Our target was a HEPN domain-containing protein, with this sequence: MPVSRDCFLDIAKDSLKNSGEQWTRNAISRSYYFMFHSVKSIIIDKAPDRDKAGNRLPFGEHKRLSEYLCSGDAAEDYSLDGPTAEKIGMKLRSAHQKRCDADYALEKKINRIDALKMVVAAEEVARDVDSLSKP

Our starting binder was a nanobody of 119 residues: QVQLQESGGGLVQPGGSLRLSCAASGFDIDRYVMSWVRQAPGEGREWVSTINGSLGLAYYADSVKGRFTIARDNVKNTLYLLMDSLKSDDTAVYYCARDKLFSDDTDYWGQGTQVTVSS

Predicted structure:
């Protein structure tokens, strides 16, 4: 059977039951992907690779999504509450940076508290996404 | 309005115990990362302990590990710090804090409660 996006948050929480930085890094990474897929549940199409003026954006998929939300373009295109969509985008942008550190910055000390905060942020994004999906 | 109010400090002898309380209003503590931070006279602020509200997972500075316990009561919306085996080095103003999610900074602080350990 395929999985739901909730499995990522479950794995993040389970990782934090273990000591060691590998589990801290995994919790950050899985929390980020829960947030990403939560956002994708309402931003169904790929985020634009061009701005409204037609200029190519020099971003990968993850940054295109967060910038699409932060710019207000996603809210306009999907008829969403602007302030809430921007708030989600800002959280996703910050979380993406933390995930990049956790996945790639092997020499950097990654503190357990950052993983604890990432779980909270993921839960907040999920609630914000739910608020955009309901009347 | 977010508010944090610490209480329970006082004067104790070395080896004594105290329980600090932090009553929170304007938000649910089980949805945030909450910390205790202390500041001794003439010193910078020192992190003491952190709890993730939803997971109930707690972490401690090495200087207090095994002696202090962070806890919460979600019904009363109150954070606690149970301090045992107190030493003179534990003398400080203790602050309750709600941590900011994407930085080392703190969103909100309480006013602090004084703990003094002396013979």
């Amino acid at each position: 059977m395929p999985v739901s996006r909730d499995c990522f948050l479950d794995i993040a929480k389970d990782s934090l039951k273990n000591s060691g930085e590998q589990w801290t890094r995994n919790a950050i990474s899985r929390s980020y992907y829960f947030m990403f897929h939560s956002v994708k549940s309402i931003i169904i199409d790929k985020a634009p690779d061009r701005d409204k003026a037609g200029n190519r954006l020099p971003f990968g998929e993850h940054k295109r999504l967060s910038e699409y939300l932060c710019s207000g373009d996603a809210a306009e295109d999907y008829s969403l509450d602007g302030p809430t969509a921007e708030k989600i985008g800002m959280k996703l942008r910050s979380a993406h940076q933390k995930r990049c550190d956790a996945d790639y910055a092997l020499e950097k000390k990654i503190n357990r508290i950052d993983a604890l905060k990432m779980v909270v942020a993921a839960e907040e994004v999920a609630r914000d996404v739910d608020s955009l999906s309901k009347p | 309005q977010v508010q944090l109010q610490e209480s329970g400090g006082g004067l104790v002898q070395p080896g004594g115990s105290l329980r600090l309380s932090c009553a929170a209003s304007g938000f649910d503590i089980d949805r945030y990362v909450m910390s205790w931070v202390r500041q001794a006279p003439g010193e910078g602020r020192e992190w003491v302990s952190t709890i993730n509200g939803s997971l109930g997972l707690a972490y401690y500075a090495d200087s207090v590990k095994g002696r202090f316990t962070i806890a919460r009561d979600n019904v009363k919306n109150t954070l606690y710090l149970l301090m045992d085996s107190l030493k003179s080095d534990d003398t400080a103003v203790y602050y309750c804090a709600r941590d900011k999610l994407f930085s080392d900074d703190t969103d909100y602080w309480g006013q602090g409660t004084q703990v003094t350990v002396s013979s």

The site was a helical surface where the target's nonpolar I113, L116, V120 and A121 lay among charged residues such as R112 and K117. All three binding loops, CDR1 to CDR3, reached it. Numbering runs sequentially along each chain, without an antibody scheme. Every structure and outcome here was computed, and none was measured. Each candidate was made from the best design so far, the working design, and compared with it.

The first candidate swapped N to L at position 52 and K to S at position 100. In CDR2, N52 had rested against the target's L116 and hydrogen-bonded to its backbone, while in CDR3 the backbone of K100 bonded to the target's K117. The pair ranked far worse. No reliable pose emerged, so neither swap could be singled out.

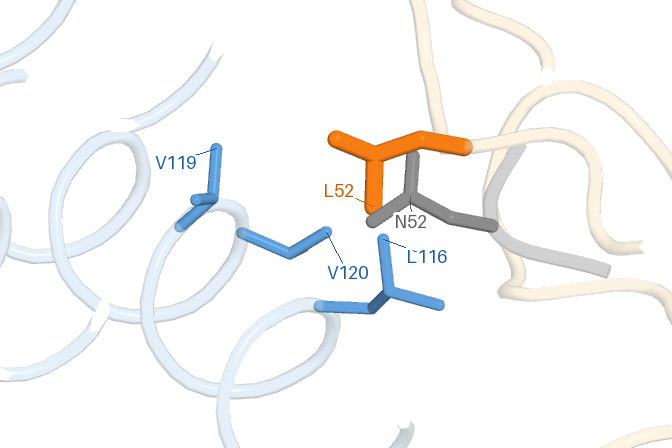
N to L at position 52, with the old side chain in gray, the new in orange, and target residues L116, V119 and V120 in blue. These views use one predicted model apiece and draw its polar contacts as dashes; the description keeps to bonds found in a majority of the models.

Next came S to Y at position 54 and L to I at position 101. S54 had hydrogen-bonded to the target's E123, and L101 had nestled among its K117, V120 and A121. This candidate ranked lower and could not be placed with confidence. Perhaps the ring was too bulky, or isoleucine branched too near the backbone.

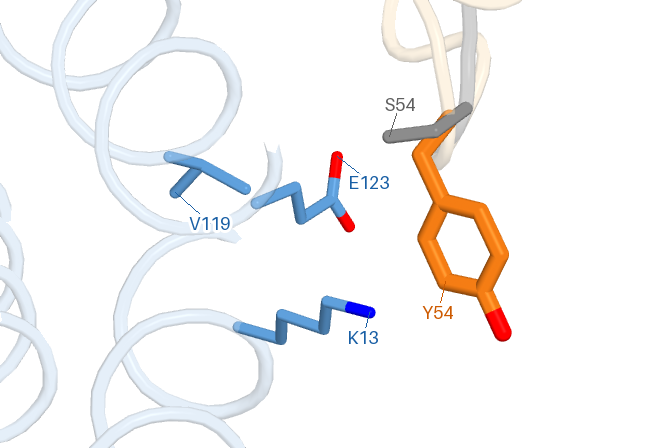
S to Y at position 54, laid onto the earlier pose, near target K13, V119 and E123.

Then we had R to W at position 31 and Y to W at position 59. R31 in CDR1 had leaned on the target's R127 despite their like charges, and Y59 in CDR2 had touched target L116 and R112, hydrogen-bonding to the latter. The predicted loss was large, and the pose uncertain. Tryptophan is bigger than tyrosine and lacks its hydroxyl, which may have mattered beside R112.

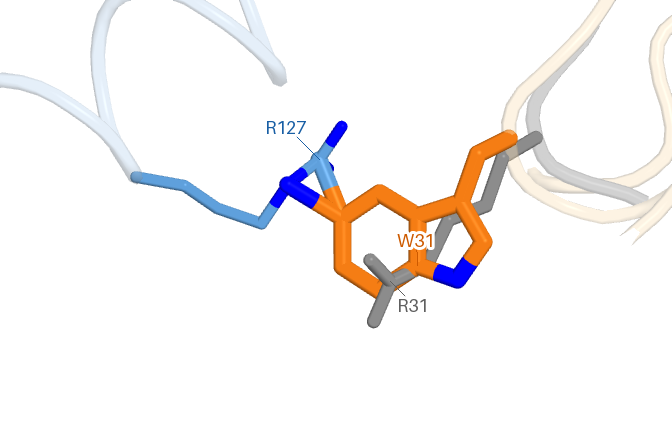
R to W at position 31, beside target R127.

The following candidate swapped Y to K at position 32, where the CDR1 tyrosine had only grazed the target's V120 and E124. It ranked far better and became the working design. K32 formed a salt bridge with E124. With no other swap involved, the credit belonged to this position, probably because a long, positive side chain could pair with a carboxylate that the ring had hardly used.

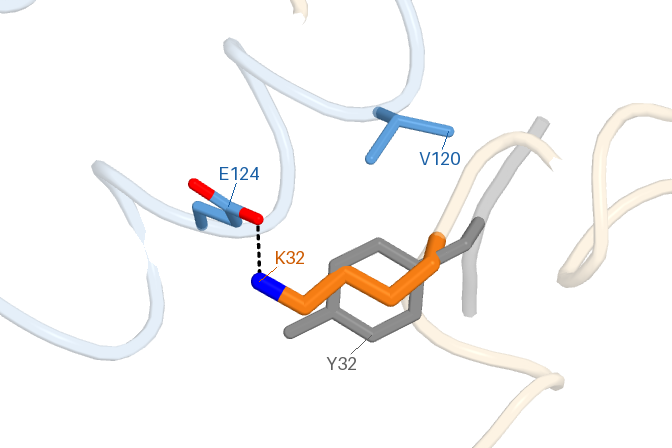
Y to K at position 32, with target V120 and E124.

On that background, N to L at position 52 and K to S at position 100 were tried again. N52 still bonded to the backbone of target L116, and the K100 backbone to target K117. The result was far inferior by the score, with no dependable pose. Evidently K32 was not enough to offset this pair.

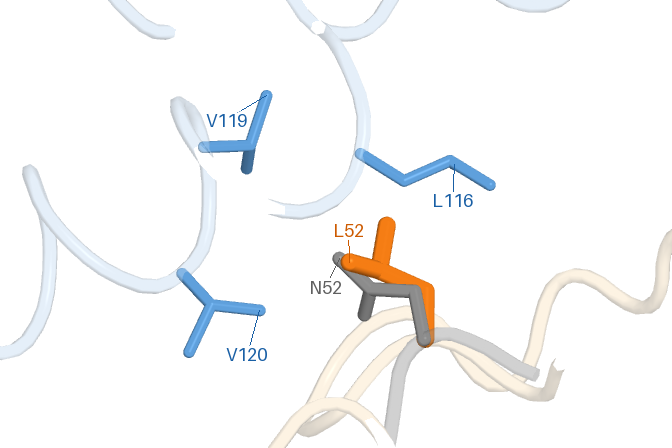
N to L at position 52, near target L116, V119 and V120.

Within CDR2, N to V at position 52 was then paired with L to Y at position 55. The asparagine had held the target's L116, and the leucine had touched its K13 and V119. This was expected to be a weaker binder. V52 met L116 without the hydrogen bond, and Y55 kept only K13. The binder's W47 and T50 also left target I113, and its L57 left target L16, suggesting that the loop sat less snugly.

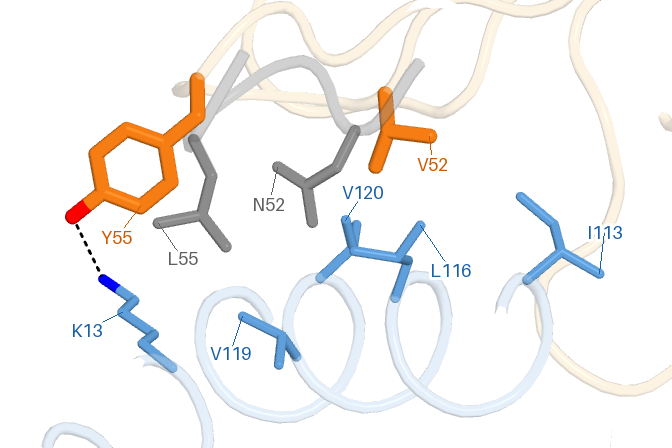
L to Y at position 55 and N to V at position 52, with target K13, I113, L116, V119 and V120.

Another candidate combined R to T at position 31 with F to Y at position 102. R31 had lain against the target's R127, while the CDR3 ring of F102 covered its K91, S94, A95 and A121. The combination ranked far lower. Without a trustworthy pose, there were no contacts to explain why.

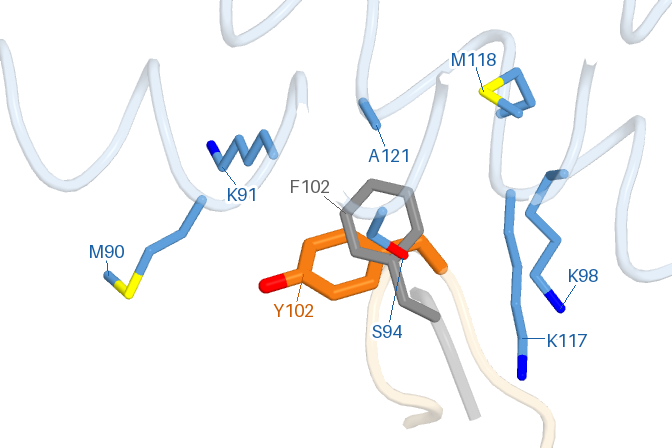
F to Y at position 102, among target residues including K91, S94, M118 and A121.

Staying in CDR3, we come to K to S at position 100 with T to Y at position 106. K100 had bonded to target K117 through its backbone, and T106 had made no lasting contact. This candidate ranked better, and both swaps were carried forward. S100 kept the backbone bond and Y106 found no steady partner, so the contacts did not explain the gain. Shedding a positive charge near K117 may have helped, although neither swap was tested alone.

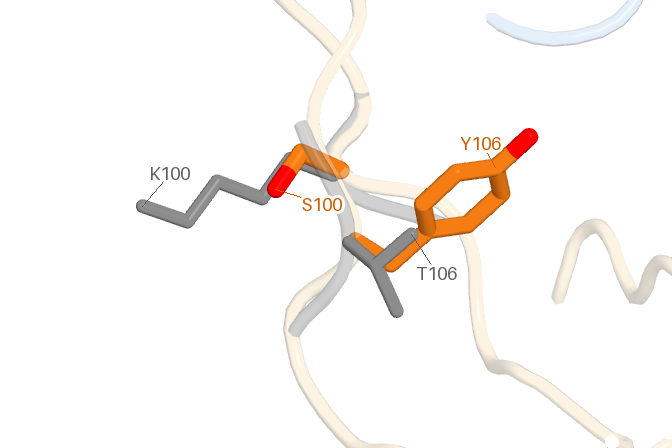
K to S at position 100 and T to Y at position 106, with no target residue near enough to draw.

The next pair was K to Y at position 32 and N to L at position 52. These residues had supplied the salt bridge to target E124 and the hydrogen bond to target L116. A large predicted loss followed, and the pose was unresolved. Neither new side chain could make its predecessor's bond, and tyrosine had already ranked well below lysine at position 32.

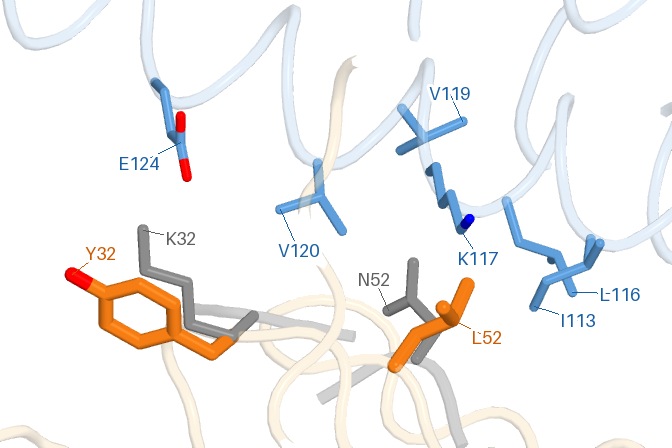
N to L at position 52 and K to Y at position 32, with target residues including L116, V120 and E124.

N to L at position 52 was also combined with G to I at position 53. N52 had its bond to the target's L116, while the neighbouring glycine had no stable contact. This candidate ranked higher, and the working design took both swaps. L52 lay against target L116 and V120, while I53 made no steady contact. The binder's V33 traded target V120 for L116, and its S54 lost the bond to target E123. So the asparagine's hydrogen bond was dispensable here. Leucine plausibly suited this nonpolar patch once its surroundings allowed it, perhaps because replacing a flexible glycine reshaped the loop.

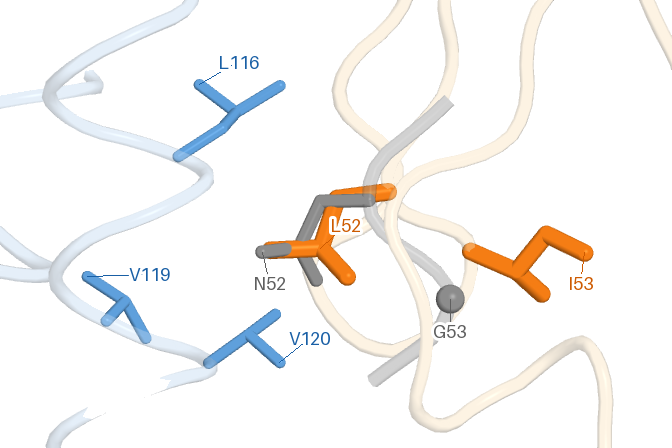
N to L at position 52 and G to I at position 53, by target L116, V119 and V120.

Back in CDR3, the swaps were S to Q at position 100 and F to D at position 102. The S100 backbone had bonded to target K117, and F102 had covered the patch around target A95 and A121. The candidate was expected to be a much weaker binder. Q100 lost steady contact and D102 merely brushed target S94, although the binder's D99 gained a salt bridge to K117. A small, charged side chain was probably a poor substitute for a broad nonpolar ring.

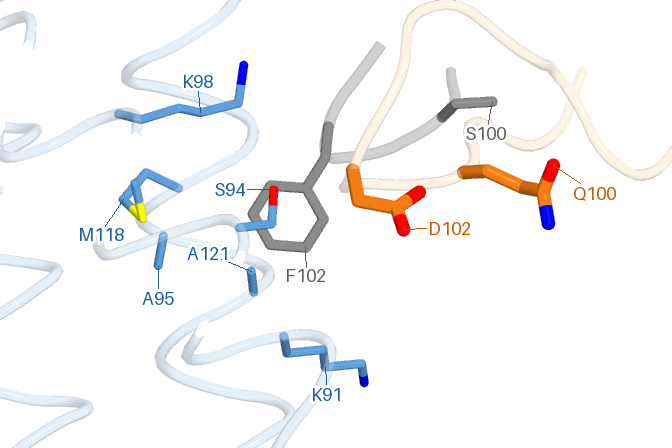
F to D at position 102 and S to Q at position 100, with target residues including K91, S94, A95 and A121.

After that came R to M at position 31 and S to T at position 100, replacing residues that had touched the target's R127 and K117 respectively. They ranked far worse. M31 stayed against R127 without the repulsion, but T100 lacked the backbone bond. Despite some new contacts elsewhere, the binder's V33 left target L116 and K117, and its W47 left target I113. Threonine's extra methyl may have disturbed CDR3, though methionine could have shared the blame.

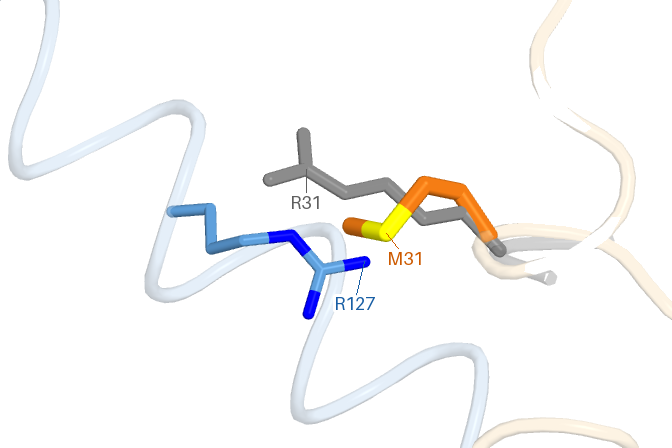
R to M at position 31 beside target R127, with the old binder laid onto the new pose.

In CDR2, L to V at position 55 went with Y to R at position 59. L55 had rested on the target's K13, and Y59 on its R112 and L116. By the score, this was far inferior. The shorter V55 scarcely reached target K13 and L16. R59 touched target R112 and I113, but lost the hydrogen bond and the L116 contact. Looser packing and a positive charge beside R112 were both plausible costs.

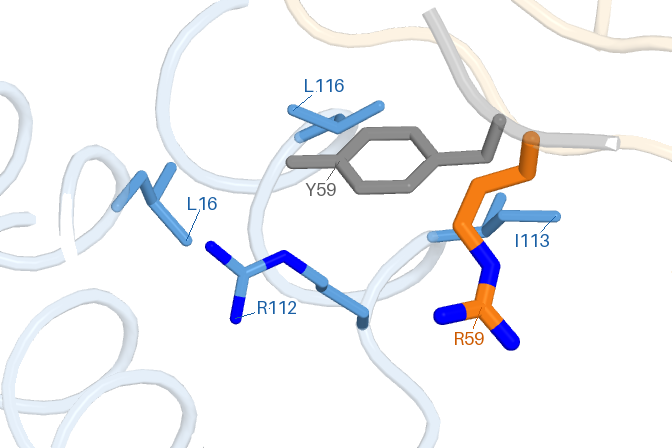
Y to R at position 59, with target L16, R112, I113 and L116.

Now consider R to Y at position 31 with F to Y at position 102. R31 had met target R127, and F102 target K91, S94, A95 and A121. The outcome was a predicted loss. Y31 kept R127, while Y102 hydrogen-bonded to target E124 and the backbone of A121 but left S94 and A95. The pose shifted, and the binder's W47 lost target I113. The new bonds apparently did not repay the disturbed packing.

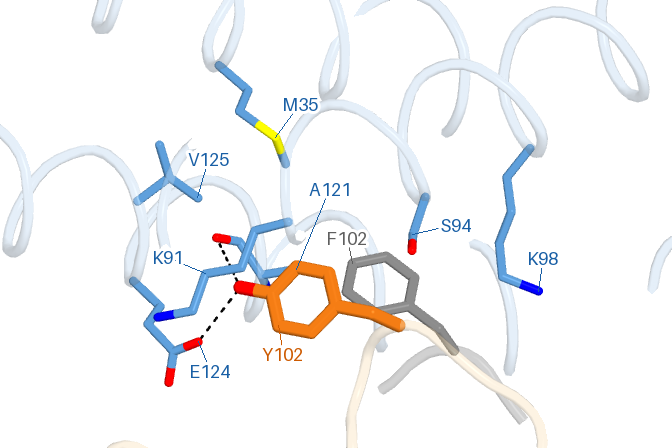
F to Y at position 102, among target residues including K91, A121 and E124.

Then came V to E at position 33 and L to R at position 57. V33 in CDR1 had sat against the target's L116 and K117, and L57 in CDR2 against its L16. This candidate ranked far lower and gave no convincing pose. Both swaps put charges where nonpolar side chains had met leucines, and stripping water from those charges was probably costly.

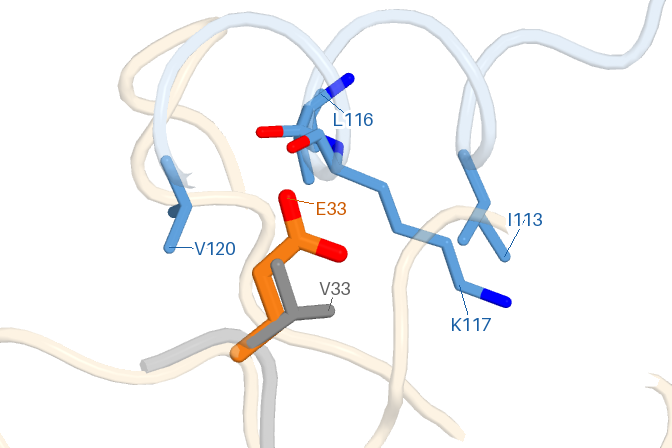
V to E at position 33, laid onto the earlier pose, near target I113, L116, K117 and V120.

A further candidate swapped S to D at position 100 and F to P at position 102. The serine had made the backbone bond to target K117, and the ring had spanned target K91, S94, A95 and A121. It ranked far worse. P102 still touched that patch and added target M118, but D100 had no steady contact, and the binder's V33 lost target L116 and K117. Proline's rigid backbone or aspartate's charge may have bent CDR3 out of its favored shape.

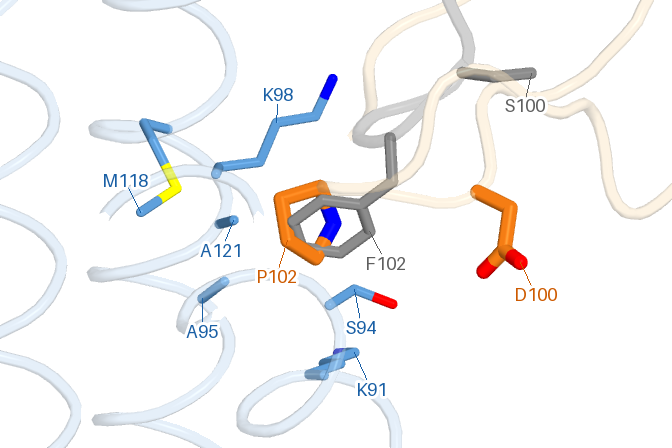
F to P at position 102 and S to D at position 100, with target residues including K91, S94, M118 and A121.

The best design overall therefore carried K32, L52, I53, S100 and Y106. It ranked far better than the start, and its interface was predicted with confidence. Here is its sequence: QVQLQESGGGLVQPGGSLRLSCAASGFDIDRKVMSWVRQAPGEGREWVSTILISLGLAYYADSVKGRFTIARDNVKNTLYLLMDSLKSDDTAVYYCARDSLFSDDYDYWGQGTQVTVSS

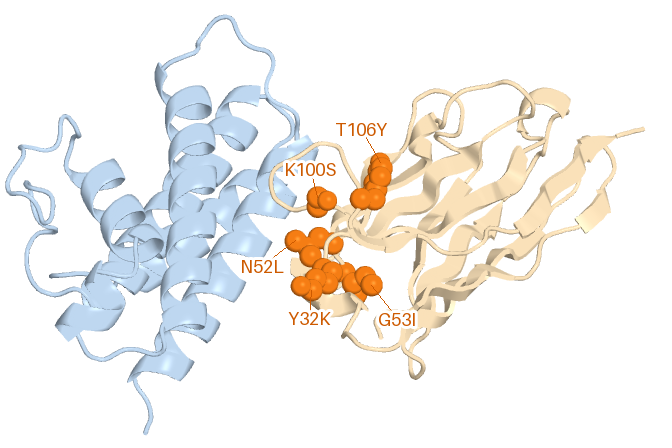
The whole final complex, with the target in pale blue, the binder in pale orange and side chains that differ from the start as orange spheres.

So what did this target want from a binder? Most clearly, the predictions favored lysine at position 32, paired with the target's E124. They favored nonpolar cover for target I113, L116, V120 and A121, supplied by the binder's V33, W47, T50, L52 and L101, although L52 ranked well only alongside I53. The best design also kept leucines at positions 55 and 57, tyrosine at 59 to bond with target R112, and phenylalanine at 102 across target S94, A95 and A121. In CDR3, the backbone at positions 100 and 103 held target K117, a bond that serine and lysine preserved at position 100.

The predictions went against candidates with glutamine, threonine or aspartate at position 100, and against those with a charge at 33, 57, 59 or 102. No candidate that replaced R31 ranked higher, despite its like-charged neighbour on the target. All of these swaps came in pairs, so the warning about each single position is an inference. Taken together, the predictions favored matching the target's charge at E124 while keeping the nonpolar packing and the CDR3 backbone bonds intact.